# Mutating a minibinder against an Ochrophyta dynein light chain

The starting design is a 70-residue minibinder built from strands and a helix. It has no reliable modelled position on its target, a dynein light chain from Ochrophyta, so its contacts cannot be assigned. All structures and outcomes here are computational predictions, untested by experiment.

Target sequence: MAEESTSEEKEVSRKVCLHRVEVPVAIKDAAILAADAAMDKYSTEKDVATDLKRIFDVAYGGTWHCVVGANYGSSITHQTTSLLFFQLDQAHVLIFCSDTPSKC

Starting binder: SNYRKETVNLFSLKIIFYIPKDEPFTKKKVRSNFYDILQAAYRLKEEGESSLTIKLKGFKEPVTIRLEKQ

In silico complex, binder last:
Amino acid sequence: MAEESTSEEKEVSRKVCLHRVEVPVAIKDAAILAADAAMDKYSTEKDVATDLKRIFDVAYGGTWHCVVGANYGSSITHQTTSLLFFQLDQAHVLIFCSDTPSKC
Amino acid sequence: SNYRKETVNLFSLKIIFYIPKDEPFTKKKVRSNFYDILQAAYRLKEEGESSLTIKLKGFKEPVTIRLEKQ
């Protein structure tokens, strides 16, 4: 009787669709997990975005921004290797780092 | 040996957990720790360490993890 357990079916409960991945794979994976967890924890898009921004500021430094919504356009300027845009179910998540004169 | 192996696939990573034989290993406990597990796993991959021992929520003692070789 095998006691080893394999959990390979779902990293997250929601359907993931990647749109723009201009971050290292470690950051992309972390963002997907963090977003899925935040959407379980919070009921508003604003609270999810706030949680993700806080997590990224702490984990990676710099000044990060997050937009969460079902349908929107965006035009932003960001630091090299610091933009991620993906979808969990119907929610579009945009995460990026801005530059400041003293940091980033 | 008081430990058993539990394997979790997380994105492209196959992560082996060494868990005390009498301690539960559930999807809920793993899921609540996904962020910390992922950070440790990518540290193993990028820094070439053979194992890491990390403190995880819901586990009695720090848990040792390794990456399964591809």

Each step mutates the current lead, the best binder so far, and is compared with it.

## Step 1. V8Y

Binder V8, in the first strand, changes from a small branched residue to a large aromatic one. Against the starting design, the computed effect on binding is negative. The variant also lacks a dependable pose, so no contact explains the decline, and V8 stays.

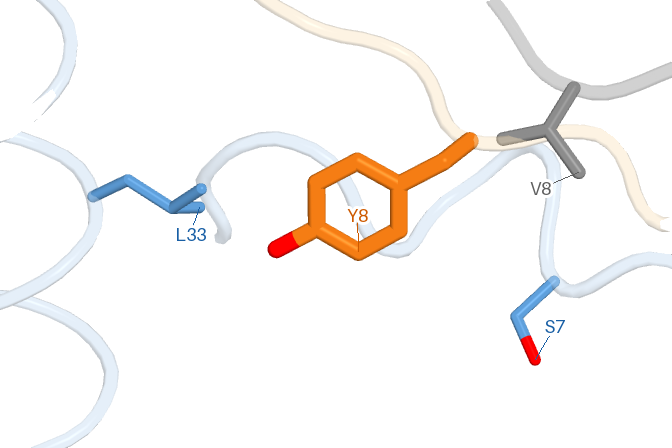
V8Y near target S7 and L33, with the old side chain in gray, the new one in orange and target residues in blue. Each close-up shows one of several predicted models, with close polar atoms joined by dashes; the description keeps to bonds found in a majority of the models.

## Step 2. L10R and Y35A

L10R puts a charge in the binder's first strand, while Y35A removes an aromatic ring from its helix. Following these mutations, the binder is predicted to bind less tightly. Its placement remains uncertain, and the loss cannot be assigned to either mutation. Neither is kept.

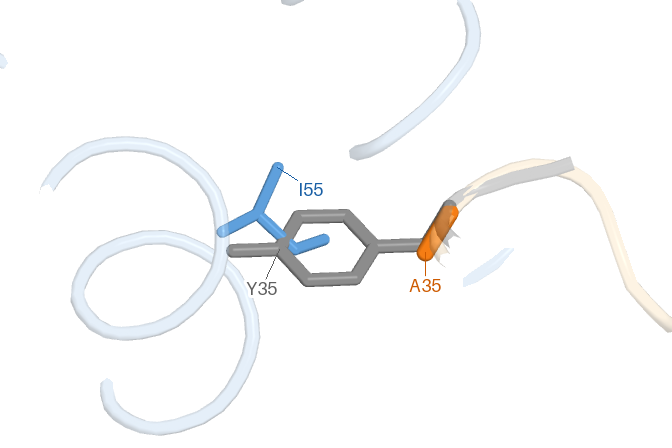
Y35A near target I55, with the old binder laid onto the new pose.

## Step 3. E6Y

Tyrosine replaces the acidic E6 in the binder's first strand. The predicted outlook for binding is unfavorable. The added aromatic surface yields no settled interface, and the reason for the decline is unclear. The starting design remains the current lead.

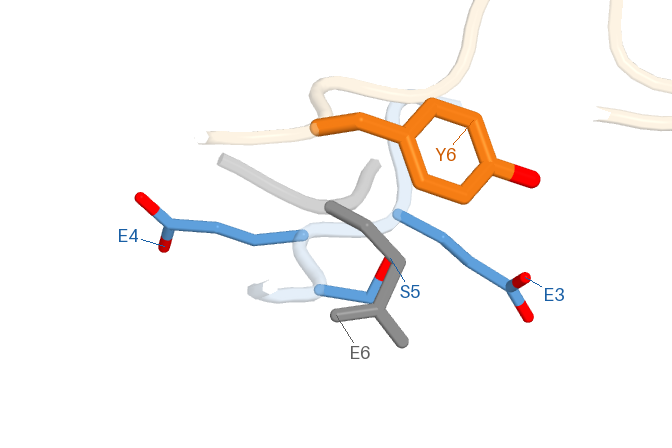
E6Y near target E3, E4 and S5.

## Step 4. F11H and Y42K

Two binder aromatics become more polar: F11, in a loop, changes to histidine, and Y42, in the helix, to lysine. What follows in the model is impaired binding. Losing hydrophobic surface may contribute, but no trustworthy pose supports that reading. Both aromatics are retained.

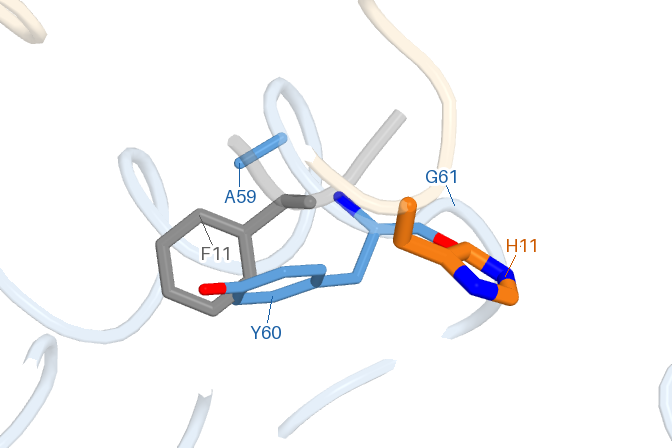
F11H near target A59, Y60 and G61, with the old binder laid onto the new pose.

## Step 5. Q39Y

Q39Y exchanges a flexible amide on the binder's helix for a rigid ring. Relative to the current lead, the computed result is negative for binding. The docking is still unresolved and offers no explanation. Glutamine stays.

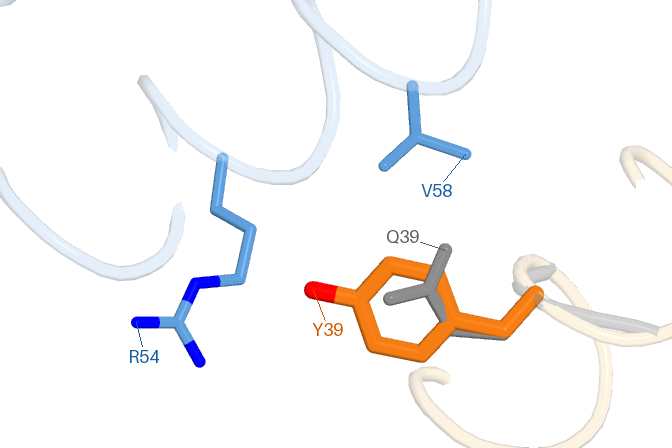
Q39Y near target R54 and V58, with the old binder laid onto the new pose.

## Step 6. N9K and K27L

The binder gains a positive charge in its first strand through N9K and loses one from its helix through K27L. With both, it is expected to hold the target less tightly. No reliable contacts emerge to separate their effects, and the pair is dropped.

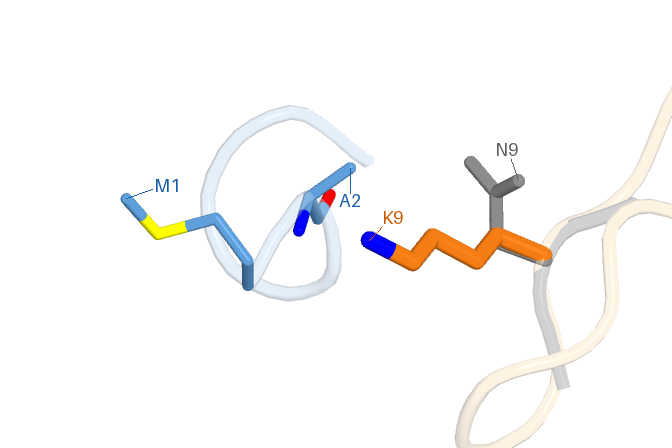
N9K near target M1 and A2, with the old binder laid onto the new pose.

## Step 7. N9Y and R31Q

Binder N9, in the first strand, becomes tyrosine, and R31, in the helix, becomes neutral glutamine. The modelled binding outlook is negative. The binder again finds no definite site, leaving the cause open. The starting sequence is carried forward.

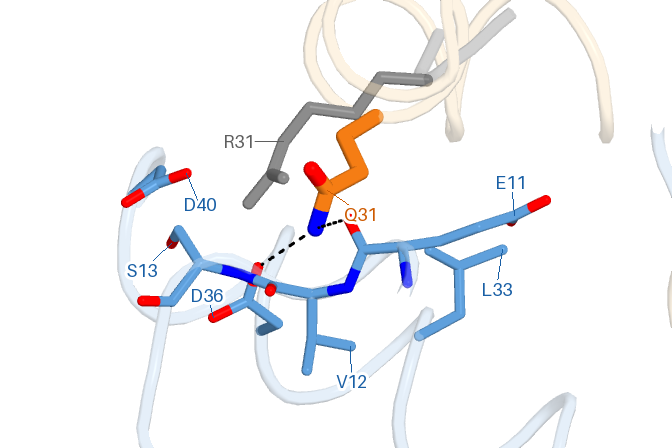
R31Q near target E11, V12, S13, L33, D36 and D40.

## Step 8. S32K and R66E

S32K adds a positive charge to the binder's helix, and R66E reverses a charge in its fourth strand. The predicted consequence is enhanced binding, and this variant becomes the current lead.

The binder now adopts a credible pose, with its helix against the target, yet neither K32 nor E66 makes a persistent target contact. The benefit may be indirect, through the binder's fold or charge distribution, and cannot be credited to one mutation.

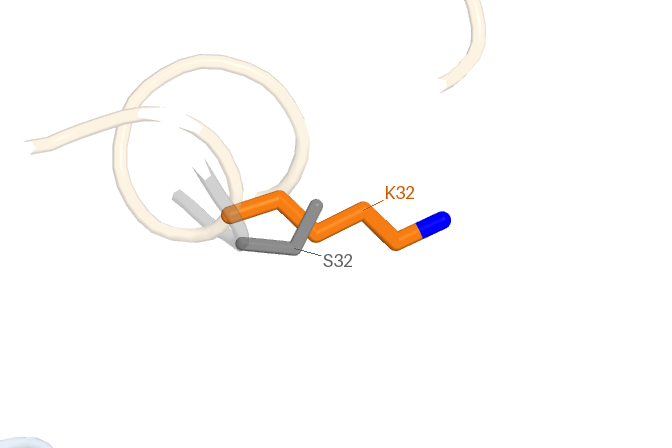
S32K, with no target residue close enough to be drawn.

## Step 9. Y35W

Binder Y35 rests against A30 and I55, nonpolar residues on the target's helices. Y35W enlarges its ring system. Compared with the current lead, the computed effect on binding is strongly negative.

The variant loses its defined pose. Tryptophan suits nonpolar surfaces in general, but its bulk may be hard to accommodate as this particular binder sits. Y35 is retained.

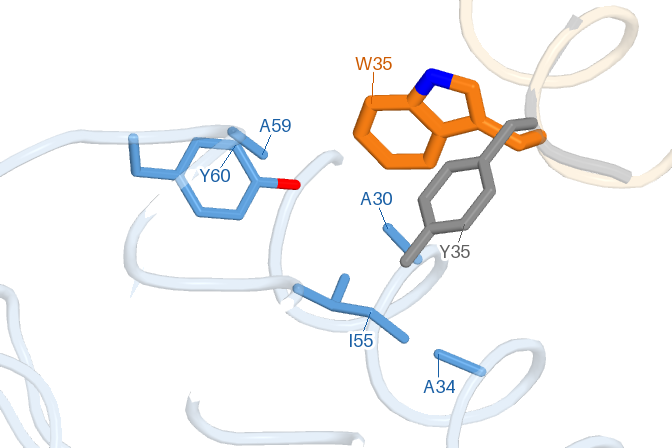
Y35W near target A30, A34, I55, A59 and Y60, with the variant laid onto the earlier design's pose.

## Step 10. K27R and F34V

On the binder's helix, K27 lies against target E9 and F34 against target L33. K27R preserves the charge, while F34V shortens the hydrophobic side chain. Following these mutations, weaker binding is predicted.

The pose becomes uncertain. Valine may be too short to cover L33, although K27R could also be responsible. Both are discarded.

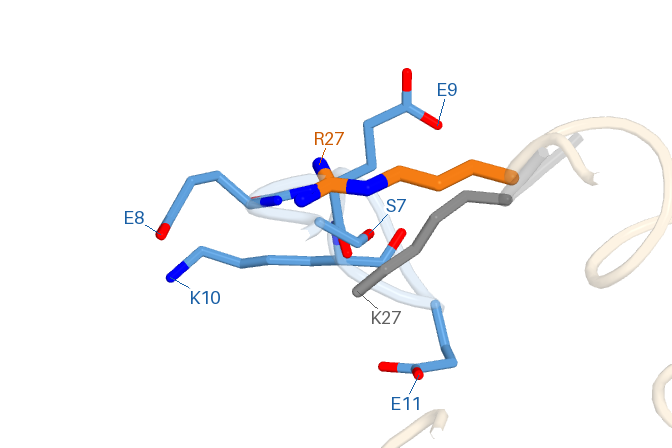
K27R near target S7, E8, E9, K10 and E11, with the variant laid onto the earlier design's pose.

## Step 11. F34R

Binder F34, which leans on target L33, now changes alone to arginine. The predicted binding outlook is strongly positive, making this the current lead.

R34 keeps the contact with L33 and hydrogen-bonds to the backbone of target E11. Arginine probably suits this spot because its long aliphatic stem can lie along leucine while its tip reaches a polar partner. The pose also shifts: binder Y35 now reaches target A34, and binder K27 no longer holds against E9. Some of the gain may come from this repositioning.

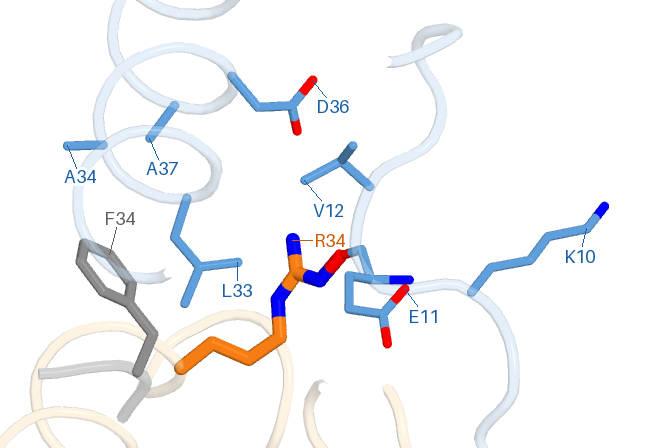
F34R near target K10, E11, V12, L33, A34, D36 and A37.

## Step 12. Y3E and Y35W

Y3E makes a first-strand position acidic, where the binder's tyrosine has no lasting target contact. Y35W enlarges the helix residue that covers target A30, A34 and I55. What follows is a predicted improvement in binding, and both mutations enter the current lead.

E3 likewise stays clear of the interface, while W35 keeps the tyrosine's partners and extends to target A59. The same mutation was strongly unfavorable in step 9, so the shifted pose may have made room for the indole among these alanines. A contribution from Y3E cannot be excluded.

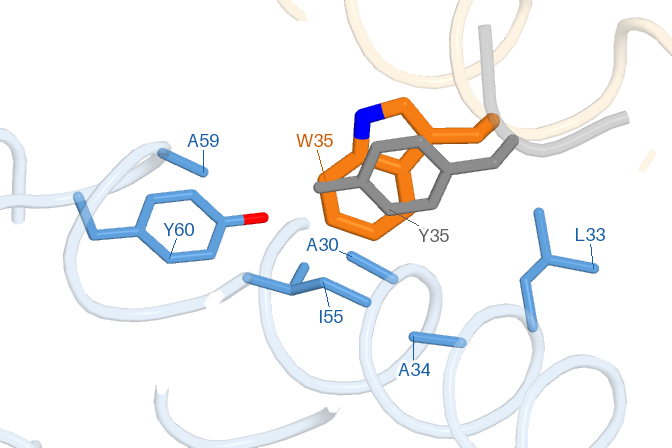
Y35W near target A30, L33, A34, I55, A59 and Y60.

## Step 13. F11A

From its loop, binder F11 presses against target D29, I32 and L33. F11A cuts it back to a methyl group. Against the current lead, the computed outcome is sharply negative for binding.

No dependable pose survives. Because this mutation is made alone, it points to the phenyl ring as an anchor, probably by burying the hydrophobic side chains of I32 and L33. F11 stays.

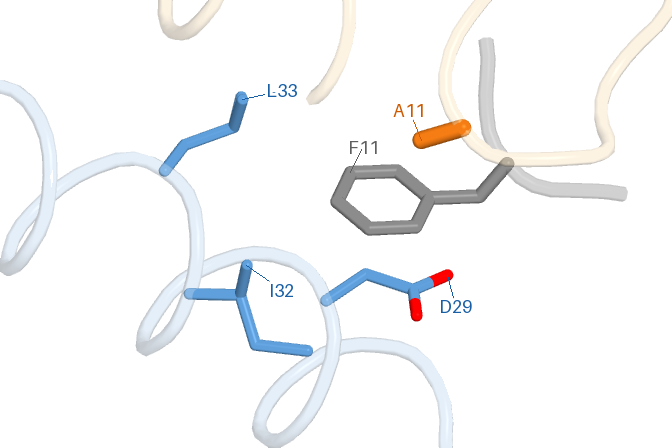
F11A near target D29, I32 and L33, with the variant laid onto the earlier design's pose.

## Step 14. E46R

E46, on the binder's helix, only grazes target A26. E46R reverses its charge and lengthens it. With this mutation, the binder is expected to bind far less tightly.

The model can no longer place it with confidence. So light a contact does not explain so large a loss, though altered charge balance or helix stability might. Glutamate is kept.

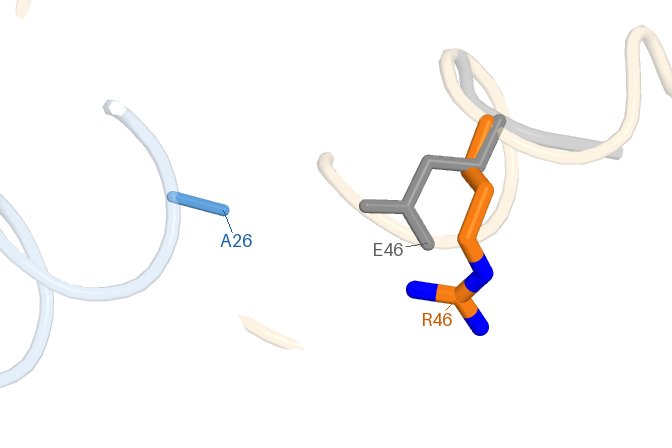
E46R near target A26, with the variant laid onto the earlier design's pose.

## Step 15. K27R and W35Y

Binder K27, which has no stable target partner, becomes arginine. W35, spanning target A30, A34, I55 and A59, returns to tyrosine. The computed outlook for binding is negative.

R27 forms no steady contact either, and Y35 retains A30, A34 and I55 but gives up A59. This fits a benefit from tryptophan's broader ring in this pose, although the accompanying K27R leaves some doubt. The current lead is unchanged.

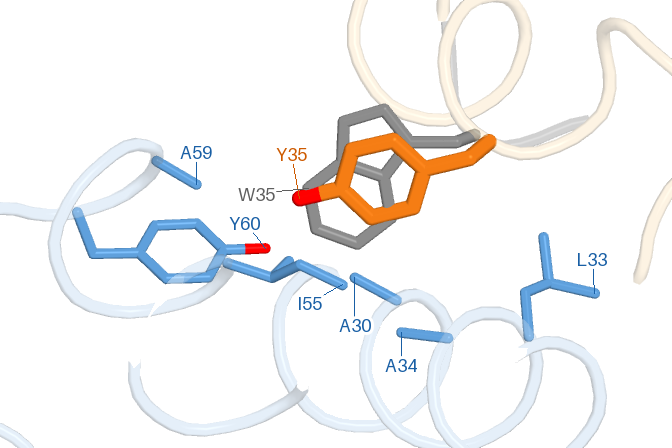
W35Y near target A30, L33, A34, I55, A59 and Y60.

## Step 16. F11W and K27R

F11W enlarges the binder's loop residue that sits on target D29, I32 and L33. It is paired with K27R, at a helix position without a regular target contact. The modelled consequence is severely impaired binding.

The binder loses its defined placement. Since alanine also fares badly at position 11, the site may need a ring of about phenylalanine's size, but K27R could share the blame. Neither mutation is adopted.

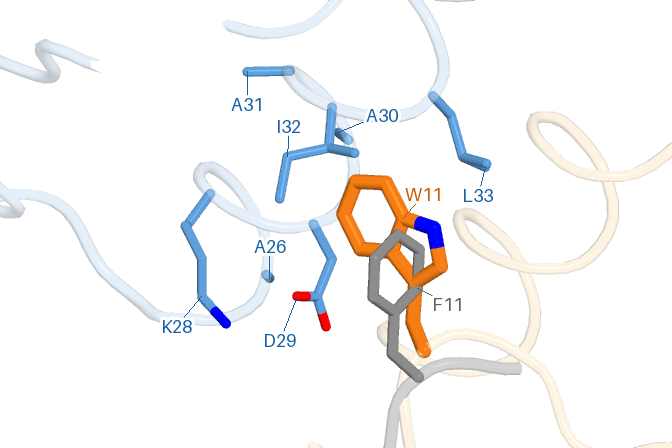
F11W near target A26, K28, D29, A30, A31, I32 and L33, with the variant laid onto the earlier design's pose.

## Step 17. F11K and L38I

F11K puts a charge into the binder's loop where phenylalanine meets target D29, I32 and L33. L38I moves the branch point of a helix residue that nestles against target D29, A30 and L33. Relative to the current lead, the computed effect on binding is strongly negative.

The pose is again unreliable. Lysine could in principle pair with D29, but it lacks a flat hydrophobic face for I32 and L33. Beta-branched isoleucine may also fit the helix less well. The effects cannot be separated, and both mutations are rejected.

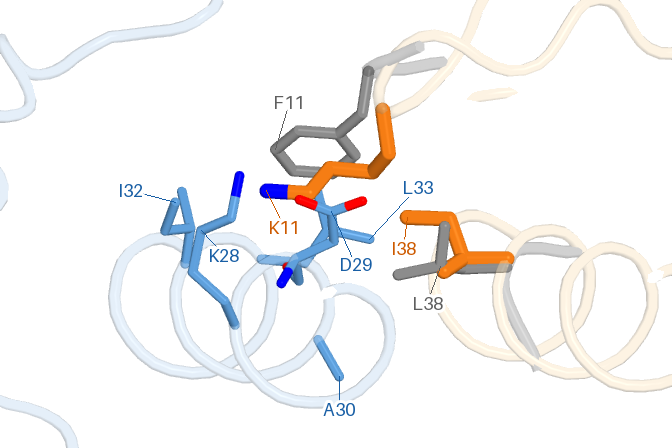
F11K and L38I near target K28, D29, A30, I32 and L33, with the variant laid onto the earlier design's pose.

The best design overall is the one from step 12, carrying Y3E, S32K, F34R, Y35W and R66E. It has a confidently modelled interface and is predicted to bind far better than the start.

Final binder: SNERKETVNLFSLKIIFYIPKDEPFTKKKVRKNRWDILQAAYRLKEEGESSLTIKLKGFKEPVTIELEKQ

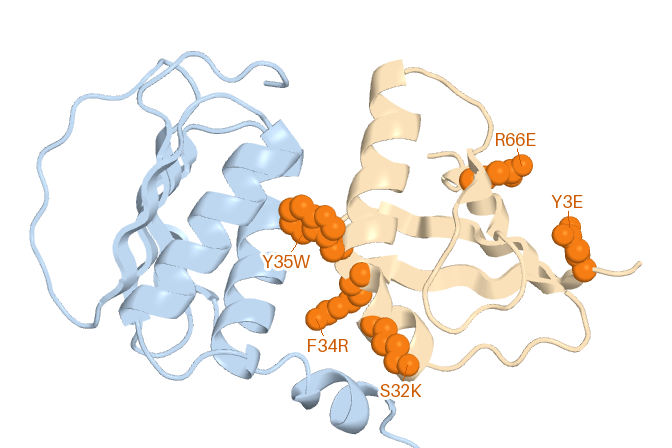
The final complex, with the target in pale blue, the binder in pale orange and side chains that differ from the start as orange spheres.

The predictions favor a binder that covers the target's largely nonpolar helical surface with one helix and a neighboring loop. Phenylalanine at binder position 11 lies over target D29, I32 and L33, and leucine at 38 meets D29, A30 and L33. Position 34 favors arginine, whose contact with L33 persists in the final model, although its hydrogen bond to E11 is not evident there. Position 35 appears to suit a broad aromatic across target A30, A34, I55 and A59, but tryptophan is favored only in the design that also carries R34 and E3.

Polar groups complete the modelled interface. Binder Q39 hydrogen-bonds to target Y60, while binder Y42 lies against target V25, A26 and D29 and hydrogen-bonds to D29. Neither residue was varied once the pose had settled, so their importance is inferred mainly from these contacts.

The predictions argue against trimming F11 or reversing the charge of E46, and less directly against histidine, tryptophan or lysine at position 11. They also favor keeping K32 and E66 together, since that pair first brings a defined pose without any steady contact of its own.